# Antibody Fv variants against a cyanobacterial ArsC family transcriptional regulator

The target is an ArsC family transcriptional regulator from Cyanobacteriota: MSDRLRVWSYNRCSTCRRALAWLQDRGQDHDLFDITSAPPLAADLAHAMDQLGRKALFNTSGQSYRALGAAAVKAMSDAEALEALSSDGKLIKRPFVICPDGTVLVGFKPEVWSETLSG

The starting Fv, with heavy (HC) and light (LC) chains each numbered sequentially: VH: QVQLVQSGAEVKKPGSSVKVSCKASGGTSTYYIVHWVRQAPGQGLEWIGRIFPDLGITNYNQKFKGRATITADKSTSTAYMELSSLRSEDTAVYYCARRDLDDSIPSEYWGQGTLVTVSS VL: QIQLTQSPSSLSASVGDRVTITCSASSSVDNVYWYQQKPGKAPKAWIYYADSLYSGVPSRFSGSGSGTDYTLTISSLQPEDFATYYCQQNDGLRVTFGGGTKVEIK

All structures here are computed rather than measured, and the effect of each substitution is inferred from a model's assessment of the predicted interface.

(1) The first candidate combines HC D102L with LC G92R and is predicted to be strongly deleterious. In the starting design, HC D102 in CDR-H3 lies at the edge of target A79 and L82, and LC G92 in CDR-L3 only grazes target Q51 and T103. With both replaced, the model cannot place the Fv with confidence. The loss cannot be assigned to either substitution from this pair, and the starting design remains the current lead.

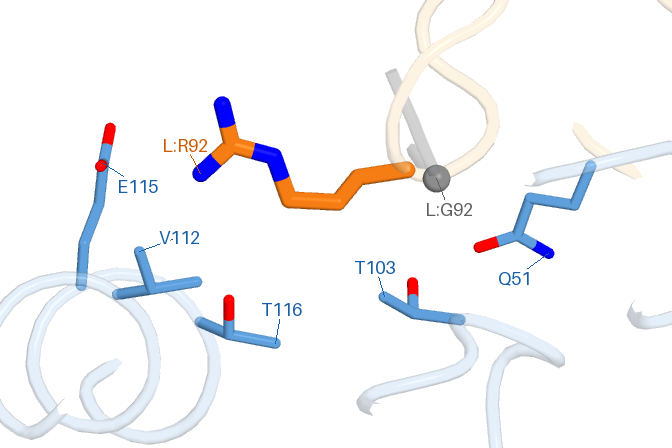
LC G92R near target Q51, T103, V112, E115 and T116, with the old residue in gray, the new one in orange and target residues in blue. These views use one predicted model apiece and draw its polar contacts as dashes; the text goes by what most predictions agree on, which may be fewer bonds.

(2) LC N90T greatly underperforms the current lead in silico. The amide of LC N90, in CDR-L3, forms a hydrogen bond to the backbone of target D50, a helical residue. Threonine can also donate a hydrogen bond, but it is shorter and branches near the main chain, so it probably cannot reproduce that geometry. No reliable complex is predicted.

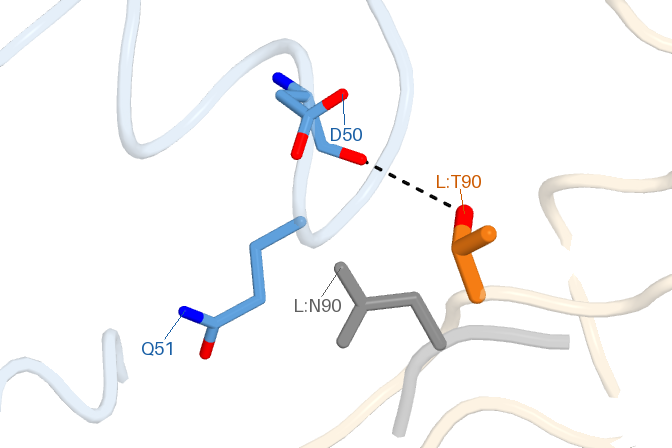
LC N90T beside target D50 and Q51.

(3) With HC Y31L and HC D102I, the Fv is much less likely to bind, by the model. HC Y31 in CDR-H1 rests on target A42, A43 and A46, whose small side chains leave a helical surface suited to a broad ring. Leucine may cover it less well, while isoleucine removes a charge near target A79 and L82. The binding mode becomes uncertain, and either substitution could be responsible.

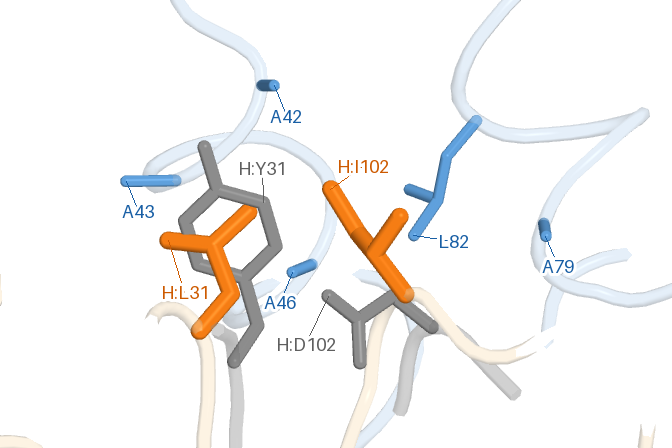
HC Y31L and HC D102I with target A42, A43, A46, A79 and L82.

(4) Pairing HC I57K with LC Y49L is predicted to be highly deleterious. HC I57 in CDR-H2 lies against target H47 and G102, and LC Y49 in CDR-L2 covers target G53, R54 and D78 while hydrogen bonding to D78. The candidate puts a charge into the first contact and takes the ring and hydroxyl out of the second. Without a dependable pose, the two effects remain unresolved.

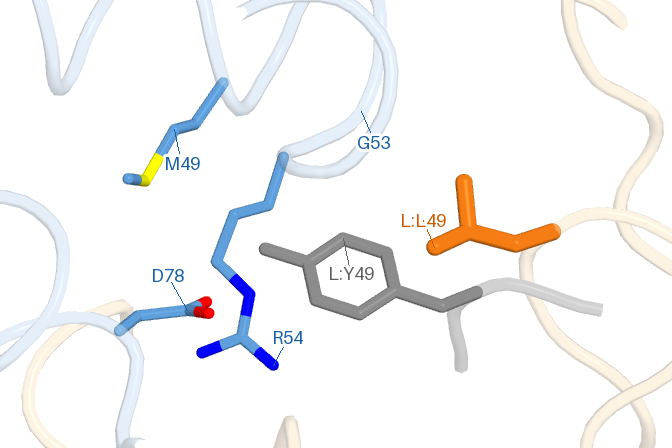
LC Y49L among target M49, G53, R54 and D78.

(5) The candidate carrying HC L101Y and LC G92R outperforms the current lead in silico by a wide margin, and both substitutions are carried forward. HC L101 in CDR-H3 touches target A46 and D50. Tyrosine keeps these contacts, extends to target M49 and D78, and hydrogen bonds to D50, while its backbone bonds to that of target A79. Where LC G92 offered almost nothing, arginine lies along target T103 and V112, forms a salt bridge with E115 and hydrogen bonds to T116.

Elsewhere, HC H35 gains a hydrogen bond to target D50, HC R50 gains one to target H47, and LC D51 pairs with target K74, although LC N31 loses its bond to the target D50 backbone. Both larger side chains appear to reach polar partners unavailable to their predecessors, but this candidate does not separate their contributions.

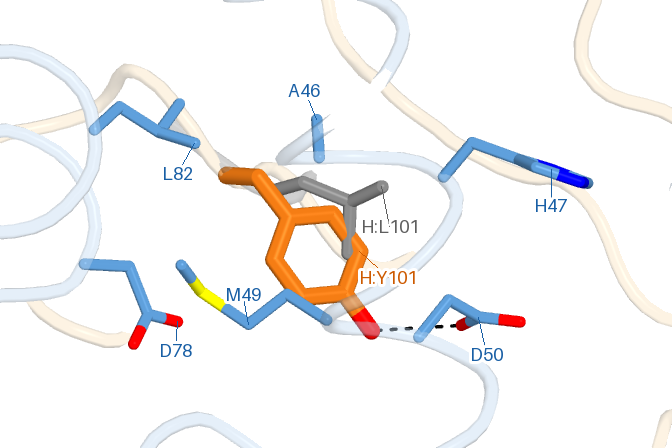
HC L101Y with target A46, H47, M49, D50, D78 and L82.

(6) HC Y31D together with HC R50K makes binding far less likely, by the model. In the current lead, HC Y31 covers the target's alanine patch, and HC R50 in CDR-H2 links target H47 and D50 through a hydrogen bond and a salt bridge. The candidate adopts a different pose, in which HC D31 bonds to target T15 and touches R18, while HC K50 sits near the like charge of target R17. Aspartate plausibly suits the alanines poorly, and lysine has fewer hydrogen bonding options than arginine, so either could undermine the original arrangement.

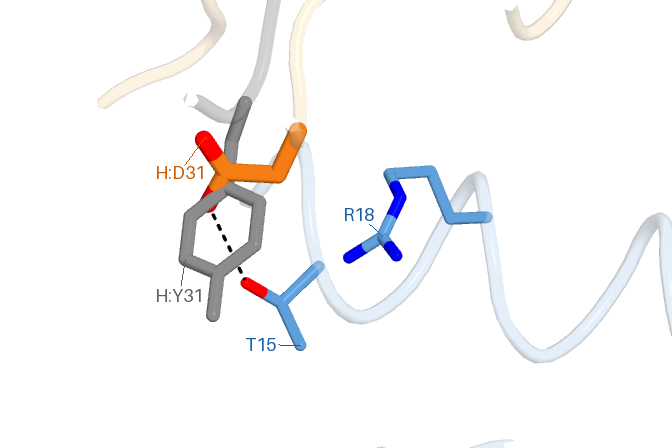
HC Y31D near target T15 and R18, with the previous binder superposed on the new pose.

(7) HC S104D is predicted to be deleterious. Serine and aspartate at this CDR-H3 position both only skim target S77 and A79, so the local contacts offer no explanation. Farther away, LC R92 loses its contact with target V112 and its bond to T116, and LC R94 loses a salt bridge to target E115. New contacts of LC N31 with target L52 and LC L93 with target T103 apparently do not compensate.

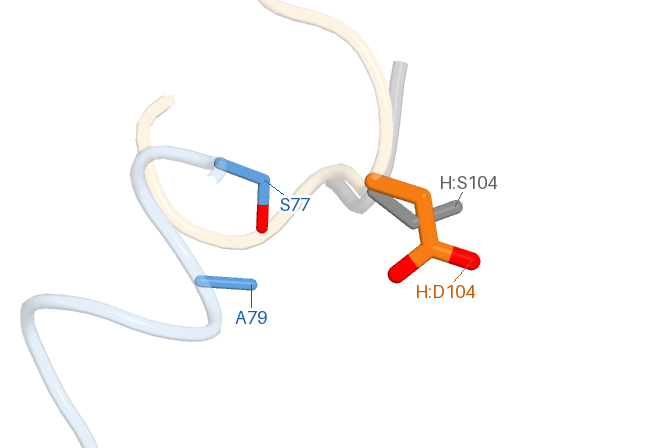
HC S104D beside target S77 and A79.

(8) On its own, LC Y49L severely underperforms in silico. The model finds no convincing placement once the tyrosine is removed from target G53, R54 and D78. A flat ring probably fits over the glycine better than branched leucine, which also cannot hydrogen bond to the aspartate through its side chain. This substitution could account for candidate 4, although the effect of HC I57K alone stays unknown.

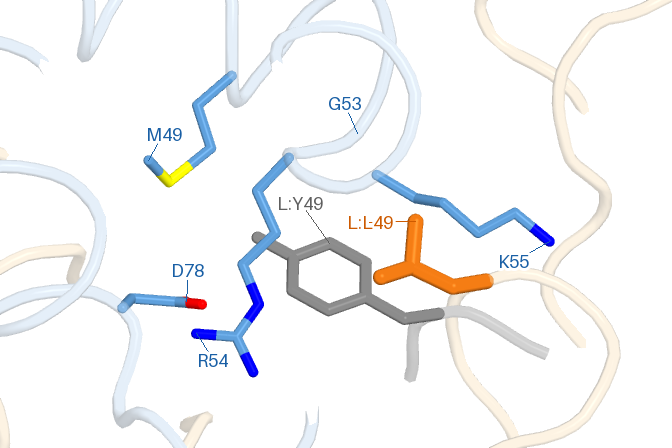
LC Y49L with target M49, G53, R54, K55 and D78.

(9) The HC L55F candidate is much less likely to bind, by the model. HC L55 in CDR-H2 touches target A43, whereas phenylalanine spreads over target A43, D44, H47 and I98. LC D30 and LC L93 gain contacts with target L52 and T103, respectively, and LC N90 gains a hydrogen bond to target D50, while LC R92 loses its bond to target T116. The broader contact does not explain the outcome, though the ring may be too bulky to fit without shifting the Fv.

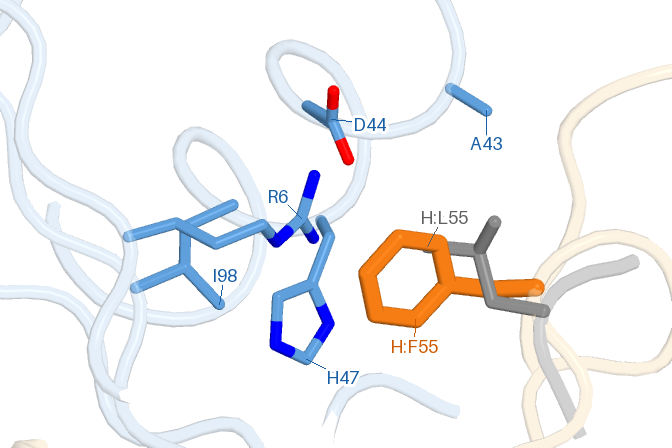
HC L55F among target R6, A43, D44, H47 and I98.

(10) A strongly deleterious effect is predicted for HC L55S with HC Y101L. Serine withdraws nonpolar surface from target A43, and the return to leucine removes the ring and hydroxyl that engage target M49, D50 and D78. No trustworthy pose results. The outcome is consistent with an important role for HC Y101, but the accompanying substitution prevents a firm attribution.

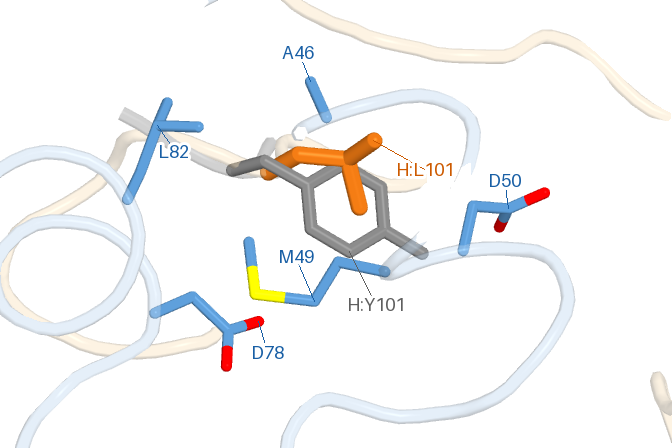
HC Y101L with target A46, M49, D50, D78 and L82.

(11) LC R92P underperforms by a large margin in silico. Proline settles against target Q51 and L52, giving up the arginine's contacts with target T103, V112, E115 and T116. LC L93 moves from target Q51 to T103, LC N90 loses its packing against target Q51, and HC R50 loses its bond to target H47. This suggests that a long cationic side chain matters here, although proline may also distort CDR-L3.

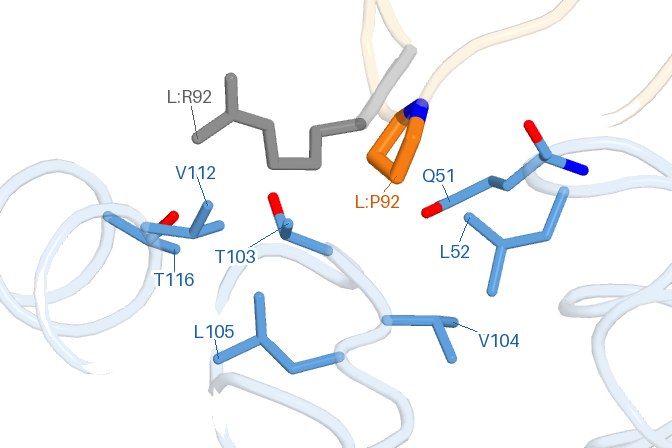
LC R92P with target Q51, L52, T103, V104, L105, V112 and T116.

(12) HC D54E is predicted to be beneficial and joins the current lead. This CDR-H2 residue makes only marginal contact with target A43, both before and after the substitution. Glutamate keeps the negative charge and adds a methylene group, which might let the carboxylate sit more comfortably at the rim. The contacts themselves do not account for the gain.

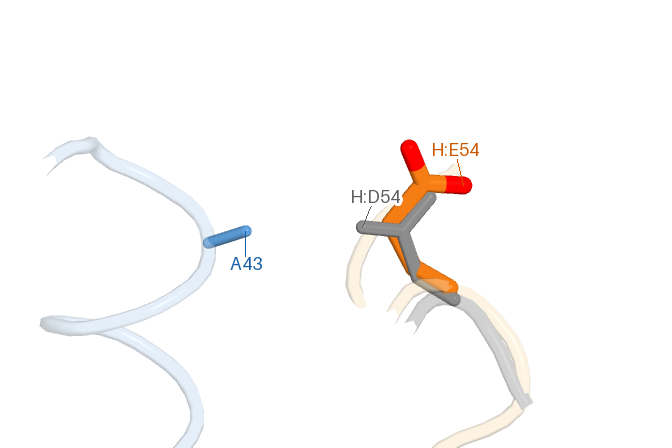
HC D54E beside target A43.

(13) By the model, HC D102L alone makes the Fv far less likely to bind. Like aspartate, leucine scarcely reaches target A79 and L82, so its nonpolar surface gains no real packing and the contacts leave the loss unexplained. Candidates 1 and 3 also place an aliphatic residue here and fare poorly. One possibility is that the aspartate supports the conformation or solvation of CDR-H3.

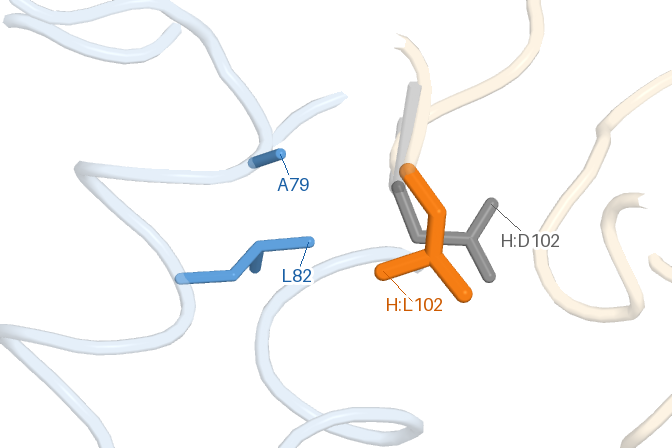
HC D102L near target A79 and L82.

(14) The charge reversal HC R50E is predicted to be severely deleterious. Arginine supplies a salt bridge to target D50 and a hydrogen bond to target H47, and with glutamate the model settles on no clear complex. Repulsion is a likely cause, since the original pose would bring a carboxylate toward the target aspartate around which much of the interface is organized.

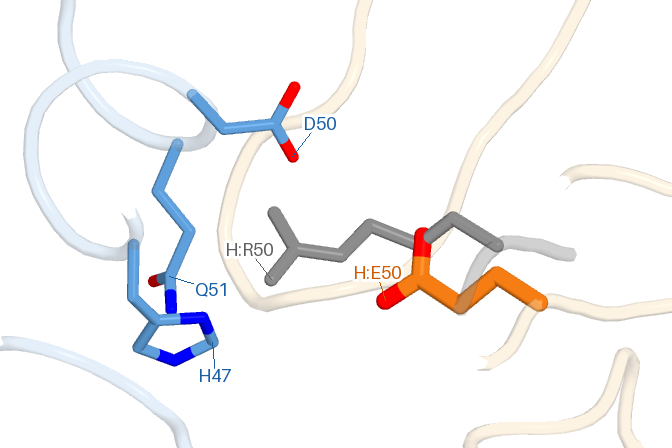
HC R50E with target H47, D50 and Q51.

(15) HC T58H is predicted to be neutral and is not retained. Neither threonine nor histidine makes a persistent contact with the target, although the flanking CDR-H2 residues HC I57 and HC N59 belong to the interface. The side chain probably points away from the target, which would explain its tolerance of a larger residue.

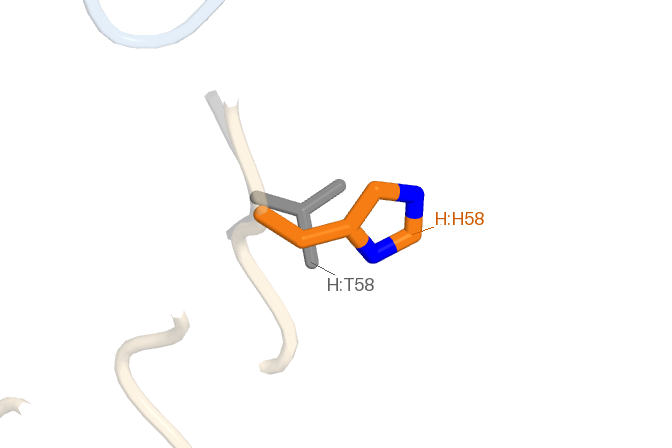
HC T58H, with no target residue near enough to be shown.

(16) Combining HC I33F and HC L55A gives a candidate that underperforms in silico. HC I33 in CDR-H1 touches target D50, and phenylalanine extends this contact to target A46 and H47. Alanine, meanwhile, loses the contacts that HC L55 makes with target A43 and H47 in the current lead. The lost packing may outweigh the gain, or the new ring may itself crowd the helix.

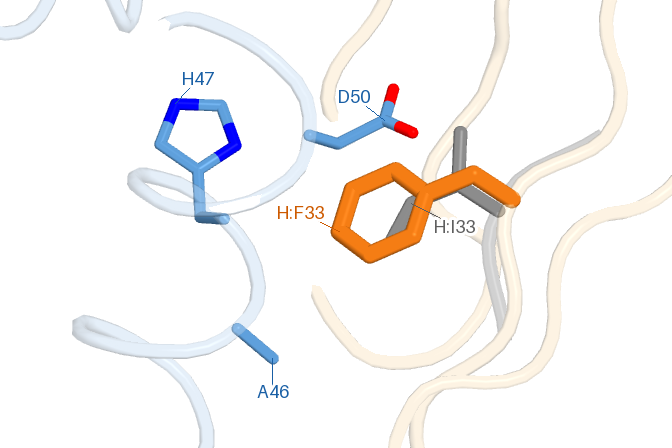
HC I33F against target A46, H47 and D50.

(17) HC S104D, now in the presence of HC E54, performs about as well as the current lead in silico and is not adopted. Both residues again lie just at the fringe of target S77 and A79. Taken with candidate 7, this suggests that a negative charge here offers no benefit and that its cost depends on the surrounding sequence.

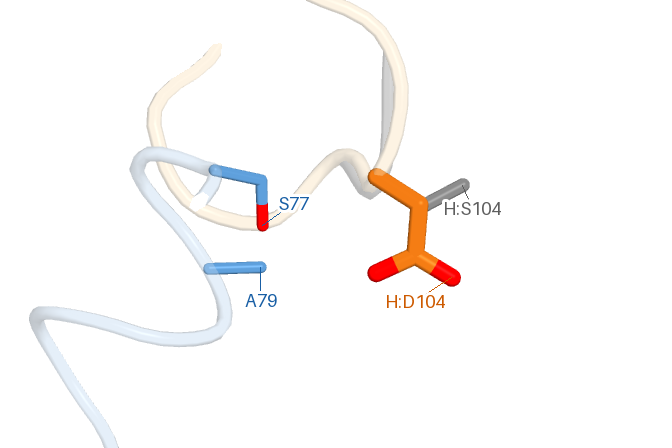
HC S104D near target S77 and A79.

The best design overall is candidate 12, which carries HC D54E, HC L101Y and LC G92R. It has a confidently predicted interface and far outperforms the starting design in silico.

Its sequence is: VH: QVQLVQSGAEVKKPGSSVKVSCKASGGTSTYYIVHWVRQAPGQGLEWIGRIFPELGITNYNQKFKGRATITADKSTSTAYMELSSLRSEDTAVYYCARRDYDDSIPSEYWGQGTLVTVSS VL: QIQLTQSPSSLSASVGDRVTITCSASSSVDNVYWYQQKPGKAPKAWIYYADSLYSGVPSRFSGSGSGTDYTLTISSLQPEDFATYYCQQNDRLRVTFGGGTKVEIK

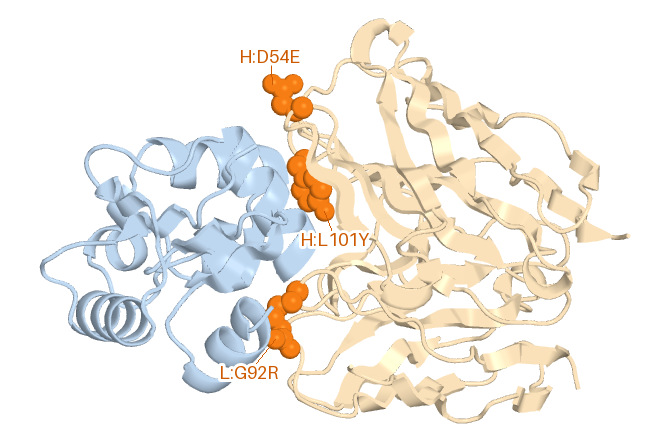
The final complex, with the target in pale blue, the Fv in pale orange and side chains that differ from the start as orange spheres.

The predictions favor a binder that surrounds target D50 with hydrogen bond donors and positive charge: arginine at HC 50, histidine at HC 35, tyrosine at HC 101 and, for the target backbone, asparagine at LC 90. Tyrosine is also favored at LC 49, over target G53, R54 and D78, and probably at HC 31, over the helical alanines. HC F52 and the medium-sized aliphatic residues HC I33, L55 and I57 complete the packing along the helix from target A43 to D50. Around this core, the preferred design matches charges, pairing LC R92 with target E115, HC R99 with target D78 and LC D51 with target K74. At the rim, the model prefers glutamate at HC 54 and aspartate at HC 102, for reasons the contacts do not reveal.

The predictions disfavor an acid at HC 50, leucine at LC 49 or HC 102, threonine at LC 90, proline at LC 92 and phenylalanine at HC 55. As that last case shows, touching more of this target does not by itself improve predicted binding.